The target is an SMI1/KNR4 family protein from Euryarchaeota, or possibly one domain of it. Its sequence is: MRRNPGNAIANARLELQDVIEEILRKHRIDPGDHNYDMRLRMPTYLDPFTGRIDSYESAGQNGDPILFVKKMGGKFIRMGQYYEMNGDHTSDPVIAMDAGSSYWVPVRIDRAVGDIFCYYNENGRRVMYPDKIEEFMSIQRMFAQKIREQGWLDSGIKLKRK

The binder is a 125-residue nanobody, numbered sequentially rather than by an antibody scheme. It starts as: QVQLVESGGGVVQPGRSLRLSCAASGSISSVFLMGWYRQAPGKQRELVASINVYNGRTNYADSVKGRFTISRDNSKNTMYLQMNSLKPEDTAVYYCYAAKIISPRAEDVEVYVYWGQGTQVTVSS

Co-folded model of the target and the binder:
Amino acid sequence: MRRNPGNAIANARLELQDVIEEILRKHRIDPGDHNYDMRLRMPTYLDPFTGRIDSYESAGQNGDPILFVKKMGGKFIRMGQYYEMNGDHTSDPVIAMDAGSSYWVPVRIDRAVGDIFCYYNENGRRVMYPDKIEEFMSIQRMFAQKIREQGWLDSGIKLKRK
Amino acid sequence: QVQLVESGGGVVQPGRSLRLSCAASGSISSVFLMGWYRQAPGKQRELVASINVYNGRTNYADSVKGRFTISRDNSKNTMYLQMNSLKPEDTAVYYCYAAKIISPRAEDVEVYVYWGQGTQVTVSS
């Protein structure tokens, strides 16, 4: 299978980048913007006679994740899914990338079974961990597939704030 | 753009079972919810059951809980309603529906609902 050295990662689009950019654009968010905070839910209740999707109330019956995508400082992008009963801190995984260019670069993954740090700094240089990059690539591919299968691309709707 | 075809209705005695089917075709990739409603002569339409396409979560009217089961076969894009312990009060035309998101923005969320043509269920002693 294809090798993925640190320089090659900078020149290849991640599958997760593709699906998240498509979702952002469907919600009229330019992926190149410096800052955004997109939070989506799935519709869980519908009155088919009026077409009205009822409020956030059915999310309290649980199990439906909230998808978040947050970019700060033109560069730092984080994403994941969380559940109401777990609060915002229990997302698994939370994937972080450098989105400062047209090709997003792996940074880290926070997860319950152990965090992945894709690089360390040495003498002012970013030095990539090849085995952590390979692990990152596997996880981001699986997360991208999960997002597609869960229907976020076609049916995700913005989370209303109280 | 979404076509729904119901089948499985009929005439049965009280206490018996029927299984309704609803086959969906067309532009179904953004359908997020499918379900059944029913209407008996002289009565208001009643939501019976629904199933979420992505996570399988179900909802039921109180009048059918424990007796009816909604399920879905993803490979065939077909939804089923297993109706057990049928009562005369269950007599109605049963319609399937499918709902899809047209505009996913929170302020302007628009949903389109497609309806089947209905199948008659008659429970008579």
């Amino acid at each position: 299978m294809r090798r993925n050295p640190g320089n090659a990662i900078a020149n290849a689009r991640l599958e997760l980048q593709d699906v998240i950019e498509e979702i952002l654009r469907k919600h009229r968010i330019d992926p190149g913007d410096h800052n955004y905070d997109m939070r989506l839910r799935m519709p869980t209740y519908l009155d088919p006679f009026t077409g009205r999707i009822d409020s956030y109330e059915s999310a309290g019956q649980n199990g439906d994740p909230i998808l978040f995508v947050k970019k700060m400082g033109g560069k730092f992008i984080r994403m994941g899914q969380y559940y109401e009963m777990n609060g915002d801190h229990t997302s698994d995984p939370v994937i972080a990338m450098d989105a400062g260019s047209s090709y997003w670069v792996p940074v880290r993954i926070d997860r319950a079974v152990g965090d992945i740090f894709c690089y360390y700094n040495e003498n002012g240089r970013r030095v990539m961990y090849p085995d952590k990059i390979e692990e990152f690539m596997s996880i981001q591919r699986m997360f991208a597939q999960k997002i597609r299968e869960q229907g976020w691309l076609d049916s995700g709707i913005k989370l209303k704030r109280k | 753009q979404v076509q729904l075809v119901e089948s499985g209705g009929g005439v049965v005695q009280p206490g018996r079972s029927l299984r309704l089917s609803c086959a969906a075709s067309g532009s179904i990739s953004s359908v997020f919810l499918m379900g059944w409603y029913r209407q008996a002569p002289g009565k208001q339409r009643e939501l019976v059951a629904s199933i979420n396409v992505y996570n399988g979560r179900t909802n039921y009217a109180d009048s059918v809980k424990g007796r009816f089961t909604i399920s879905r076969d993803n490979s065939k894009n077909t939804m089923y309603l297993q109706m057990n312990s049928l009562k005369p009060e269950d007599t109605a035309v049963y319609y399937c529906y499918a709902a899809k998101i047209i505009s996913p923005r929170a302020e302007d969320v628009e949903v389109y609902v497609y309806w089947g043509q209905g199948t008659q269920v008659t429970v008579s002693s």

The site is mostly loop, with a largely hydrophobic stretch at target M42, P43, Y45, L46, P48, F49 and I53. It also takes in target H27, R28, D64 and the segment from E149 to K160. Nothing here is measured in a laboratory: every structure and every effect on binding is a computed prediction.

## Design 1: R57T and Y97V

How does the variant with R57T and Y97V bind compared with the starting nanobody? It is predicted to bind far more weakly. Binder R57 in CDR2 originally forms a salt bridge with target D64, and Y97 in CDR3 rests on target P48. The variant cannot be placed reliably on the target, and neither change can be blamed alone. The starting nanobody remains the current lead.

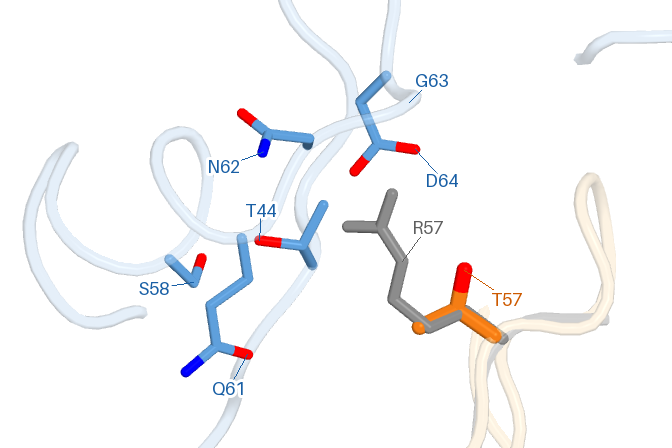
R57T is overlaid on the earlier pose near target Q61, N62 and D64, with the old side chain gray, the new one orange and target residues blue. In every panel, a dashed line is a polar contact in that particular model; the text follows the consensus of the predictions, so the two can differ.

## Design 2: F32G and N59S

Would F32G and N59S make the nanobody bind any differently? Yes, far more weakly, by prediction, and no dependable pose emerges. Glycine removes a CDR1 ring that lies against target P43, whereas binder N59 in CDR2 has no consistent contact. The lost ring seems the likelier cause.

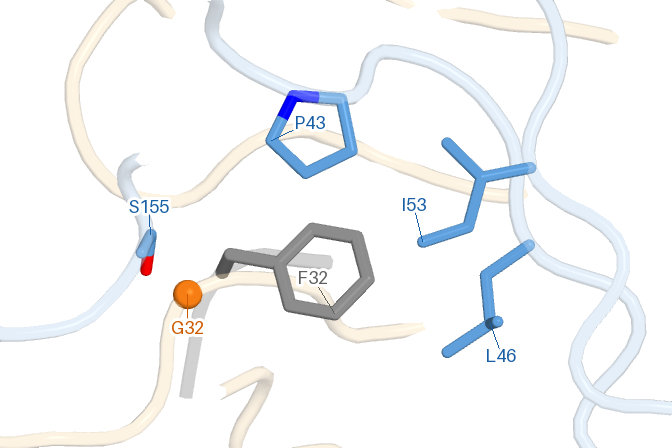
F32G is shown with target P43, L46 and I53.

## Design 3: F32V

Does F32V weaken the interaction? Yes, the modelled interaction weakens. Valine touches target S155 instead of P43, while binder L47 shifts from target P48 and F49 to Y45. A short, branched side chain probably cannot fill the space the ring occupies.

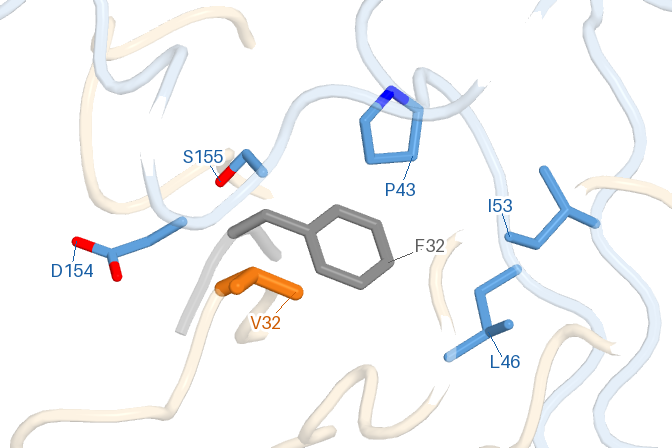
F32V is shown with target P43, L46 and S155.

## Design 4: Y54D and V111G

What impact do Y54D and V111G have on binding strength? Predicted strength falls steeply. In the current lead, Y54 in CDR2 nestles against target M42, Q150, G151 and S155, and V111 in CDR3 covers target L46 and I53. The variant's placement is uncertain, but aspartate and glycine would plausibly give up packing at both patches.

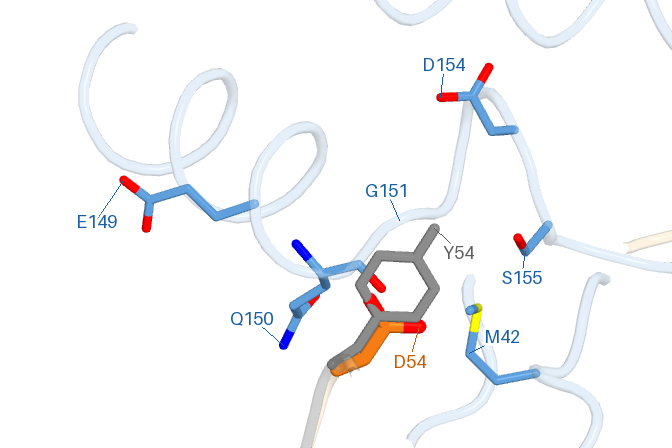
Y54D is overlaid on the earlier pose near target M42, Q150 and S155.

## Design 5: R57P

Is the R57P variant a stronger binder than the current lead? No, it is computed to be about equivalent. Proline touches target T44, giving up the salt bridge to target D64 and a hydrogen bond to the backbone of target N62. Those polar links therefore look replaceable, which casts suspicion on Y97V in design 1. The change is not kept.

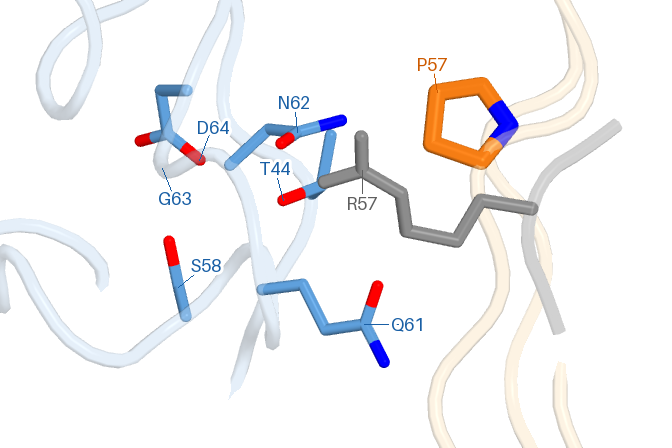
R57P is shown with target T44, N62 and D64.

## Design 6: I101R

Is I101R harmful or helpful? Very harmful, according to the prediction. Binder I101 in CDR3 sits against target S155, and with arginine there the complex has no trustworthy pose. The spot probably cannot accommodate a long, charged side chain.

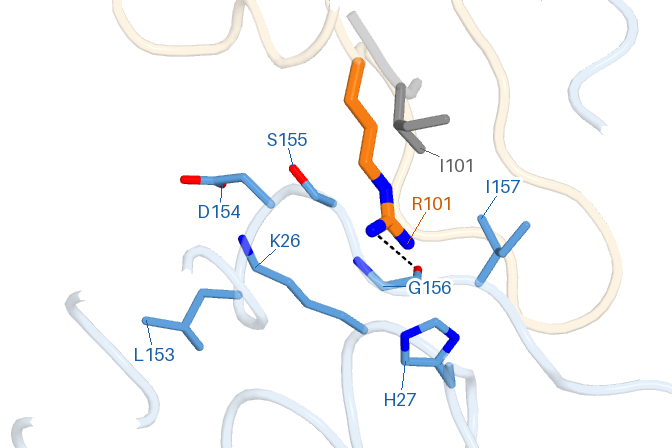
I101R is shown with target H27, S155 and I157.

## Design 7: Y97W and R105Y

How does binding with Y97W and R105Y compare with the current lead? It is predicted to be tighter. Binder W97 keeps the contact with target P48, using a larger ring. Further along CDR3, binder R105 holds a positive charge close to target R28; tyrosine instead hydrogen-bonds to that arginine and lies against both it and target H27. Binder E107 also gains a salt bridge to target K158. Relief of repulsion is a plausible reason, though neither change is tested alone. Both are carried forward.

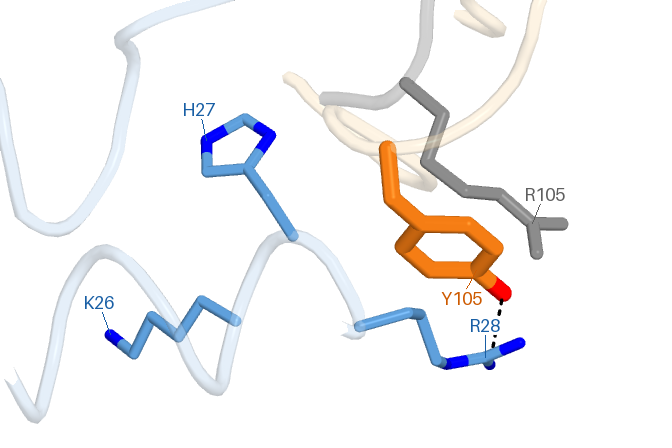
R105Y is shown with target K26, H27 and R28.

## Design 8: V109P

Would V109P leave the nanobody binding any differently? Yes, it is expected to bind more strongly. Proline meets target I157 as valine does. Binder P104 gains a backbone hydrogen bond to target H27, while binder E107 loses one to target K160. Proline restricts the backbone and may hold CDR3 in a shape that suits the site. The change joins the current lead.

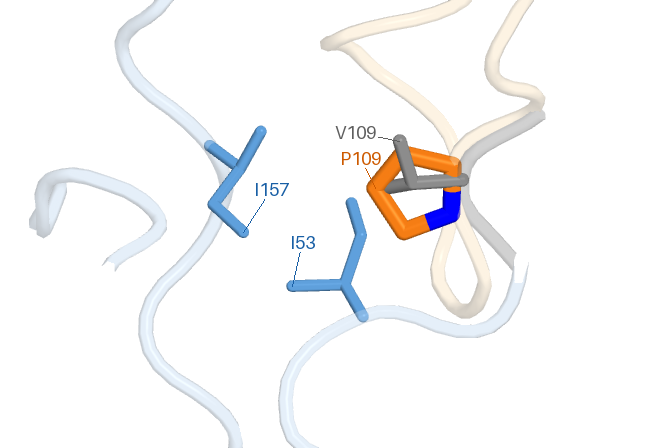
V109P is shown with target I53 and I157.

## Design 9: I101L and P104K

Do I101L and P104K weaken the interaction? Yes, the computed interaction weakens greatly. Leucine keeps isoleucine's contacts with target S155 and I157 but misses target P43. Lysine leans on target K26 and lacks proline's backbone hydrogen bond to target H27. Binder Y54 also loses its hydrogen bond to target S155, suggesting a disturbance that spreads beyond CDR3.

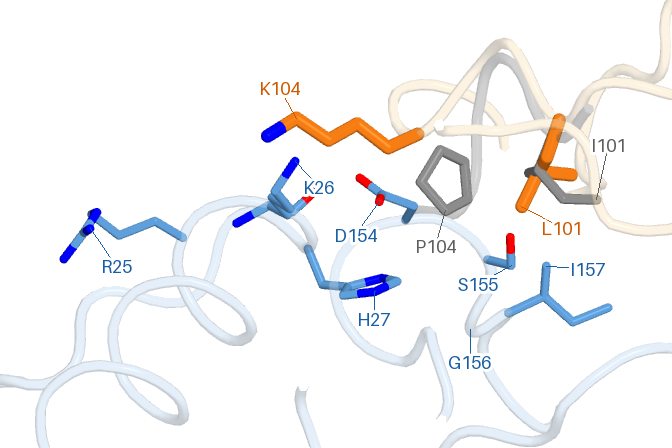
P104K and I101L are shown with target K26, H27, S155 and I157.

## Design 10: N55A and I101T

How do N55A and I101T affect binding strength? It drops sharply in the prediction. Binder position 55 in CDR2 only grazes target D64 with either residue. Binder I101 fits against target P43, S155 and I157, whereas the smaller, polar threonine just brushes target P43, D154 and S155. That lost packing is the likelier explanation.

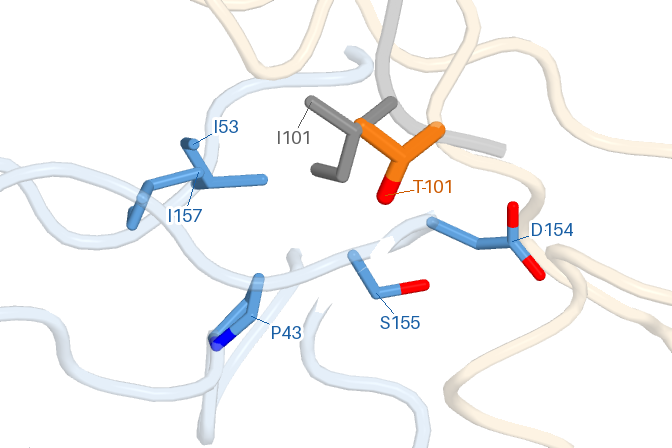
I101T is shown with target P43, S155 and I157.

## Design 11: F32W

Does F32W make a stronger binder than the current lead? No, the two are modelled as roughly equal, and phenylalanine stays. Tryptophan keeps the contact with target P43 and adds target L46 and S155, but binder P104 loses its hydrogen bond to target H27. Alongside the valine and glycine results, this suggests that an aromatic ring matters here but extra bulk adds little.

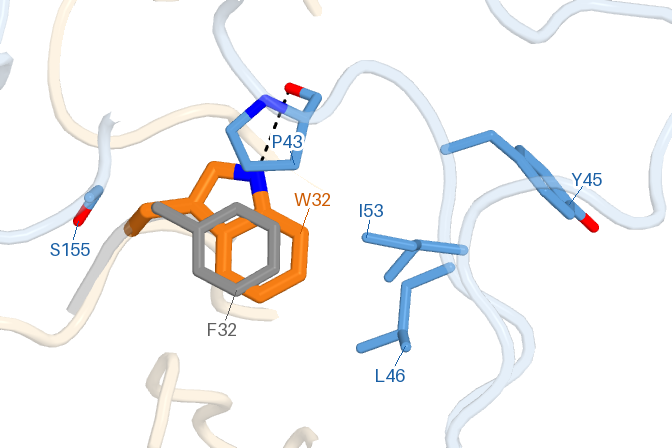
F32W is shown with target P43, L46 and S155.

## Design 12: S29N

Is S29N harmful or helpful? Neither, apparently: predicted binding is about the same. Serine and asparagine both merely skim target D154 from CDR1, so the position seems peripheral. The current lead keeps serine.

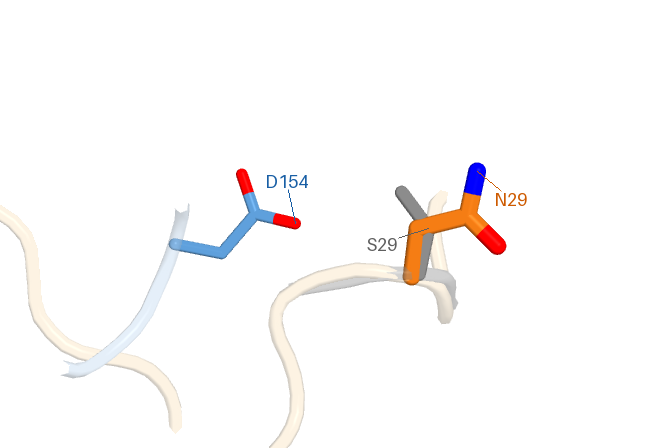
S29N is shown with target D154.

## Design 13: L33V and Y105P

How does the variant with L33V and Y105P bind relative to the current lead? It is expected to bind more weakly. Valine in CDR1 retains leucine's contact with target L46. Proline, however, hardly reaches target R28, giving up tyrosine's hydrogen bond to it and the packing against target H27. The salt bridge from binder E107 to target K158 also goes. The contacts point toward Y105P, although valine may contribute.

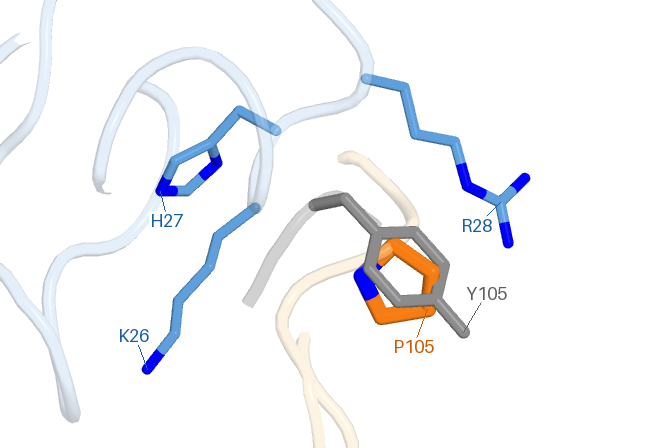
Y105P is shown with target H27 and R28.

## Design 14: P109L

Would P109L make any difference to binding? Yes, modelled binding is much weaker. Leucine still touches target I157, but binder I101 parts from target P43, and binder Y105 loses both its contact with target H27 and its hydrogen bond to target R28. These losses elsewhere support the idea that proline organizes the loop in a way that valine and leucine do not.

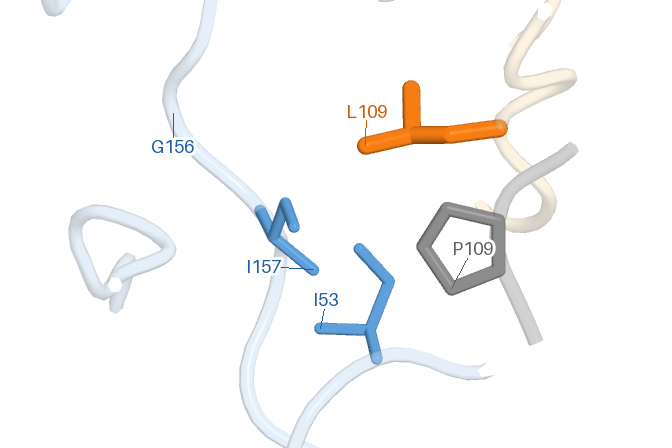
P109L is shown with target I53, G156 and I157.

## Design 15: L33I and Y112K

Do L33I and Y112K weaken the interaction? No, the predicted interaction tightens. Isoleucine keeps the contact with target L46 and adds target Y45, so its branching may fit this hydrophobic loop better. Binder position 112 in CDR3 has no lasting contact as either residue, though an indirect effect of lysine cannot be excluded. Both changes enter the current lead.

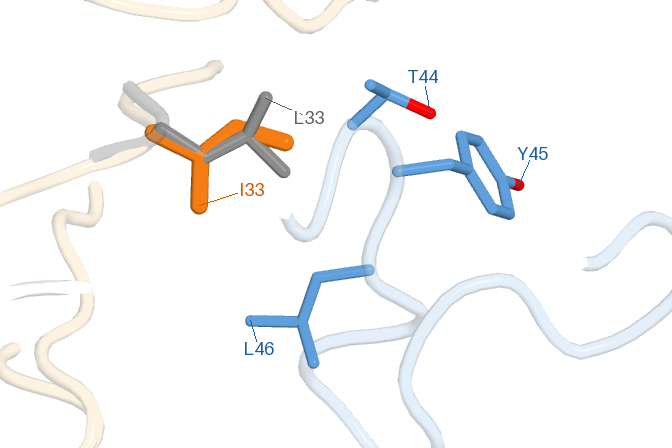
L33I is shown with target T44, Y45 and L46.

## Design 16: Y54P and Y105S

What do Y54P and Y105S do to binding strength? Computed strength decreases. Proline retains contact with target Q150 but loses target M42, G151 and S155, including the hydrogen bond to the last. Serine still touches target H27 and hydrogen-bonds to target R28, so the loss more probably comes from binder position 54.

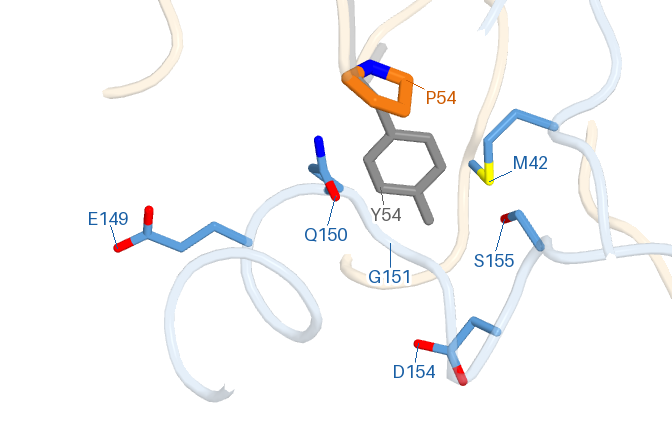
Y54P is shown with target M42, Q150 and S155.

## Design 17: Y54G

Is the Y54G variant a stronger binder than the current lead? No, it is predicted to be weaker. Glycine sustains none of tyrosine's contacts with target M42, Q150, G151 and S155. This single change isolates the position and, in line with the aspartate and proline variants, suggests that tyrosine's packing and hydrogen bonding are worth keeping.

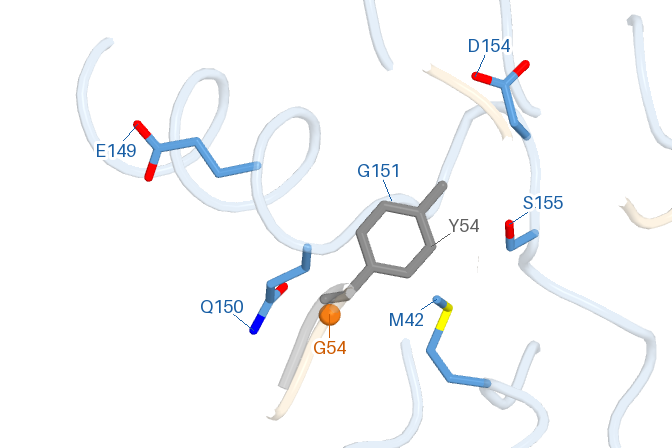
Y54G is shown with target M42, Q150, G151 and S155.

## What the target favors

Design 15 is the best overall, and is predicted to bind far better than the starting nanobody. It carries L33I, Y97W, R105Y, V109P and Y112K: QVQLVESGGGVVQPGRSLRLSCAASGSISSVFIMGWYRQAPGKQRELVASINVYNGRTNYADSVKGRFTISRDNSKNTMYLQMNSLKPEDTAVYYCWAAKIISPYAEDPEVKVYWGQGTQVTVSS

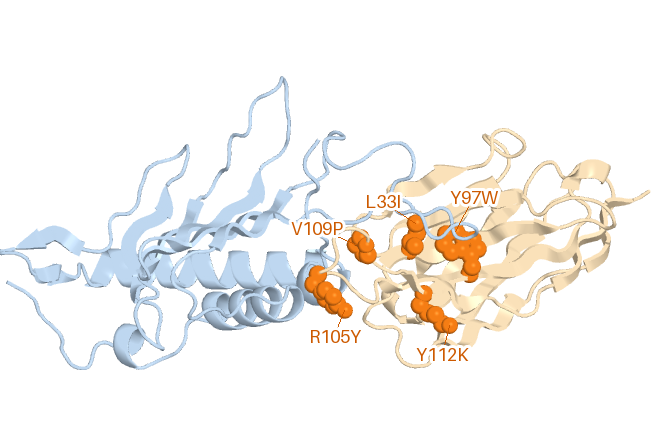
The final complex shows the target in pale blue, the binder in pale orange and the side chains that differ from the start as orange spheres.

The predictions favor hydrophobic cover for the target loop from P43 to I53: an aromatic ring at binder position 32, isoleucine at 101 reaching between target P43 and I157, and probably isoleucine at 33. Binder W97, V111 and V113 extend that cover with framework residues Y37, L47 and W115, though their individual contributions are untested.

Around this patch, they favor tyrosine at binder position 54 against target Q150 and S155, proline at 109, apparently to shape CDR3, and probably an uncharged hydrogen-bonding residue such as tyrosine at 105 beside target R28. Binder positions 29 and 57 each tolerate the one change tried alone. The predictions argue against small side chains at binder positions 32 and 54, against replacing I101 or P109 and, less certainly, against a positive charge facing target R28.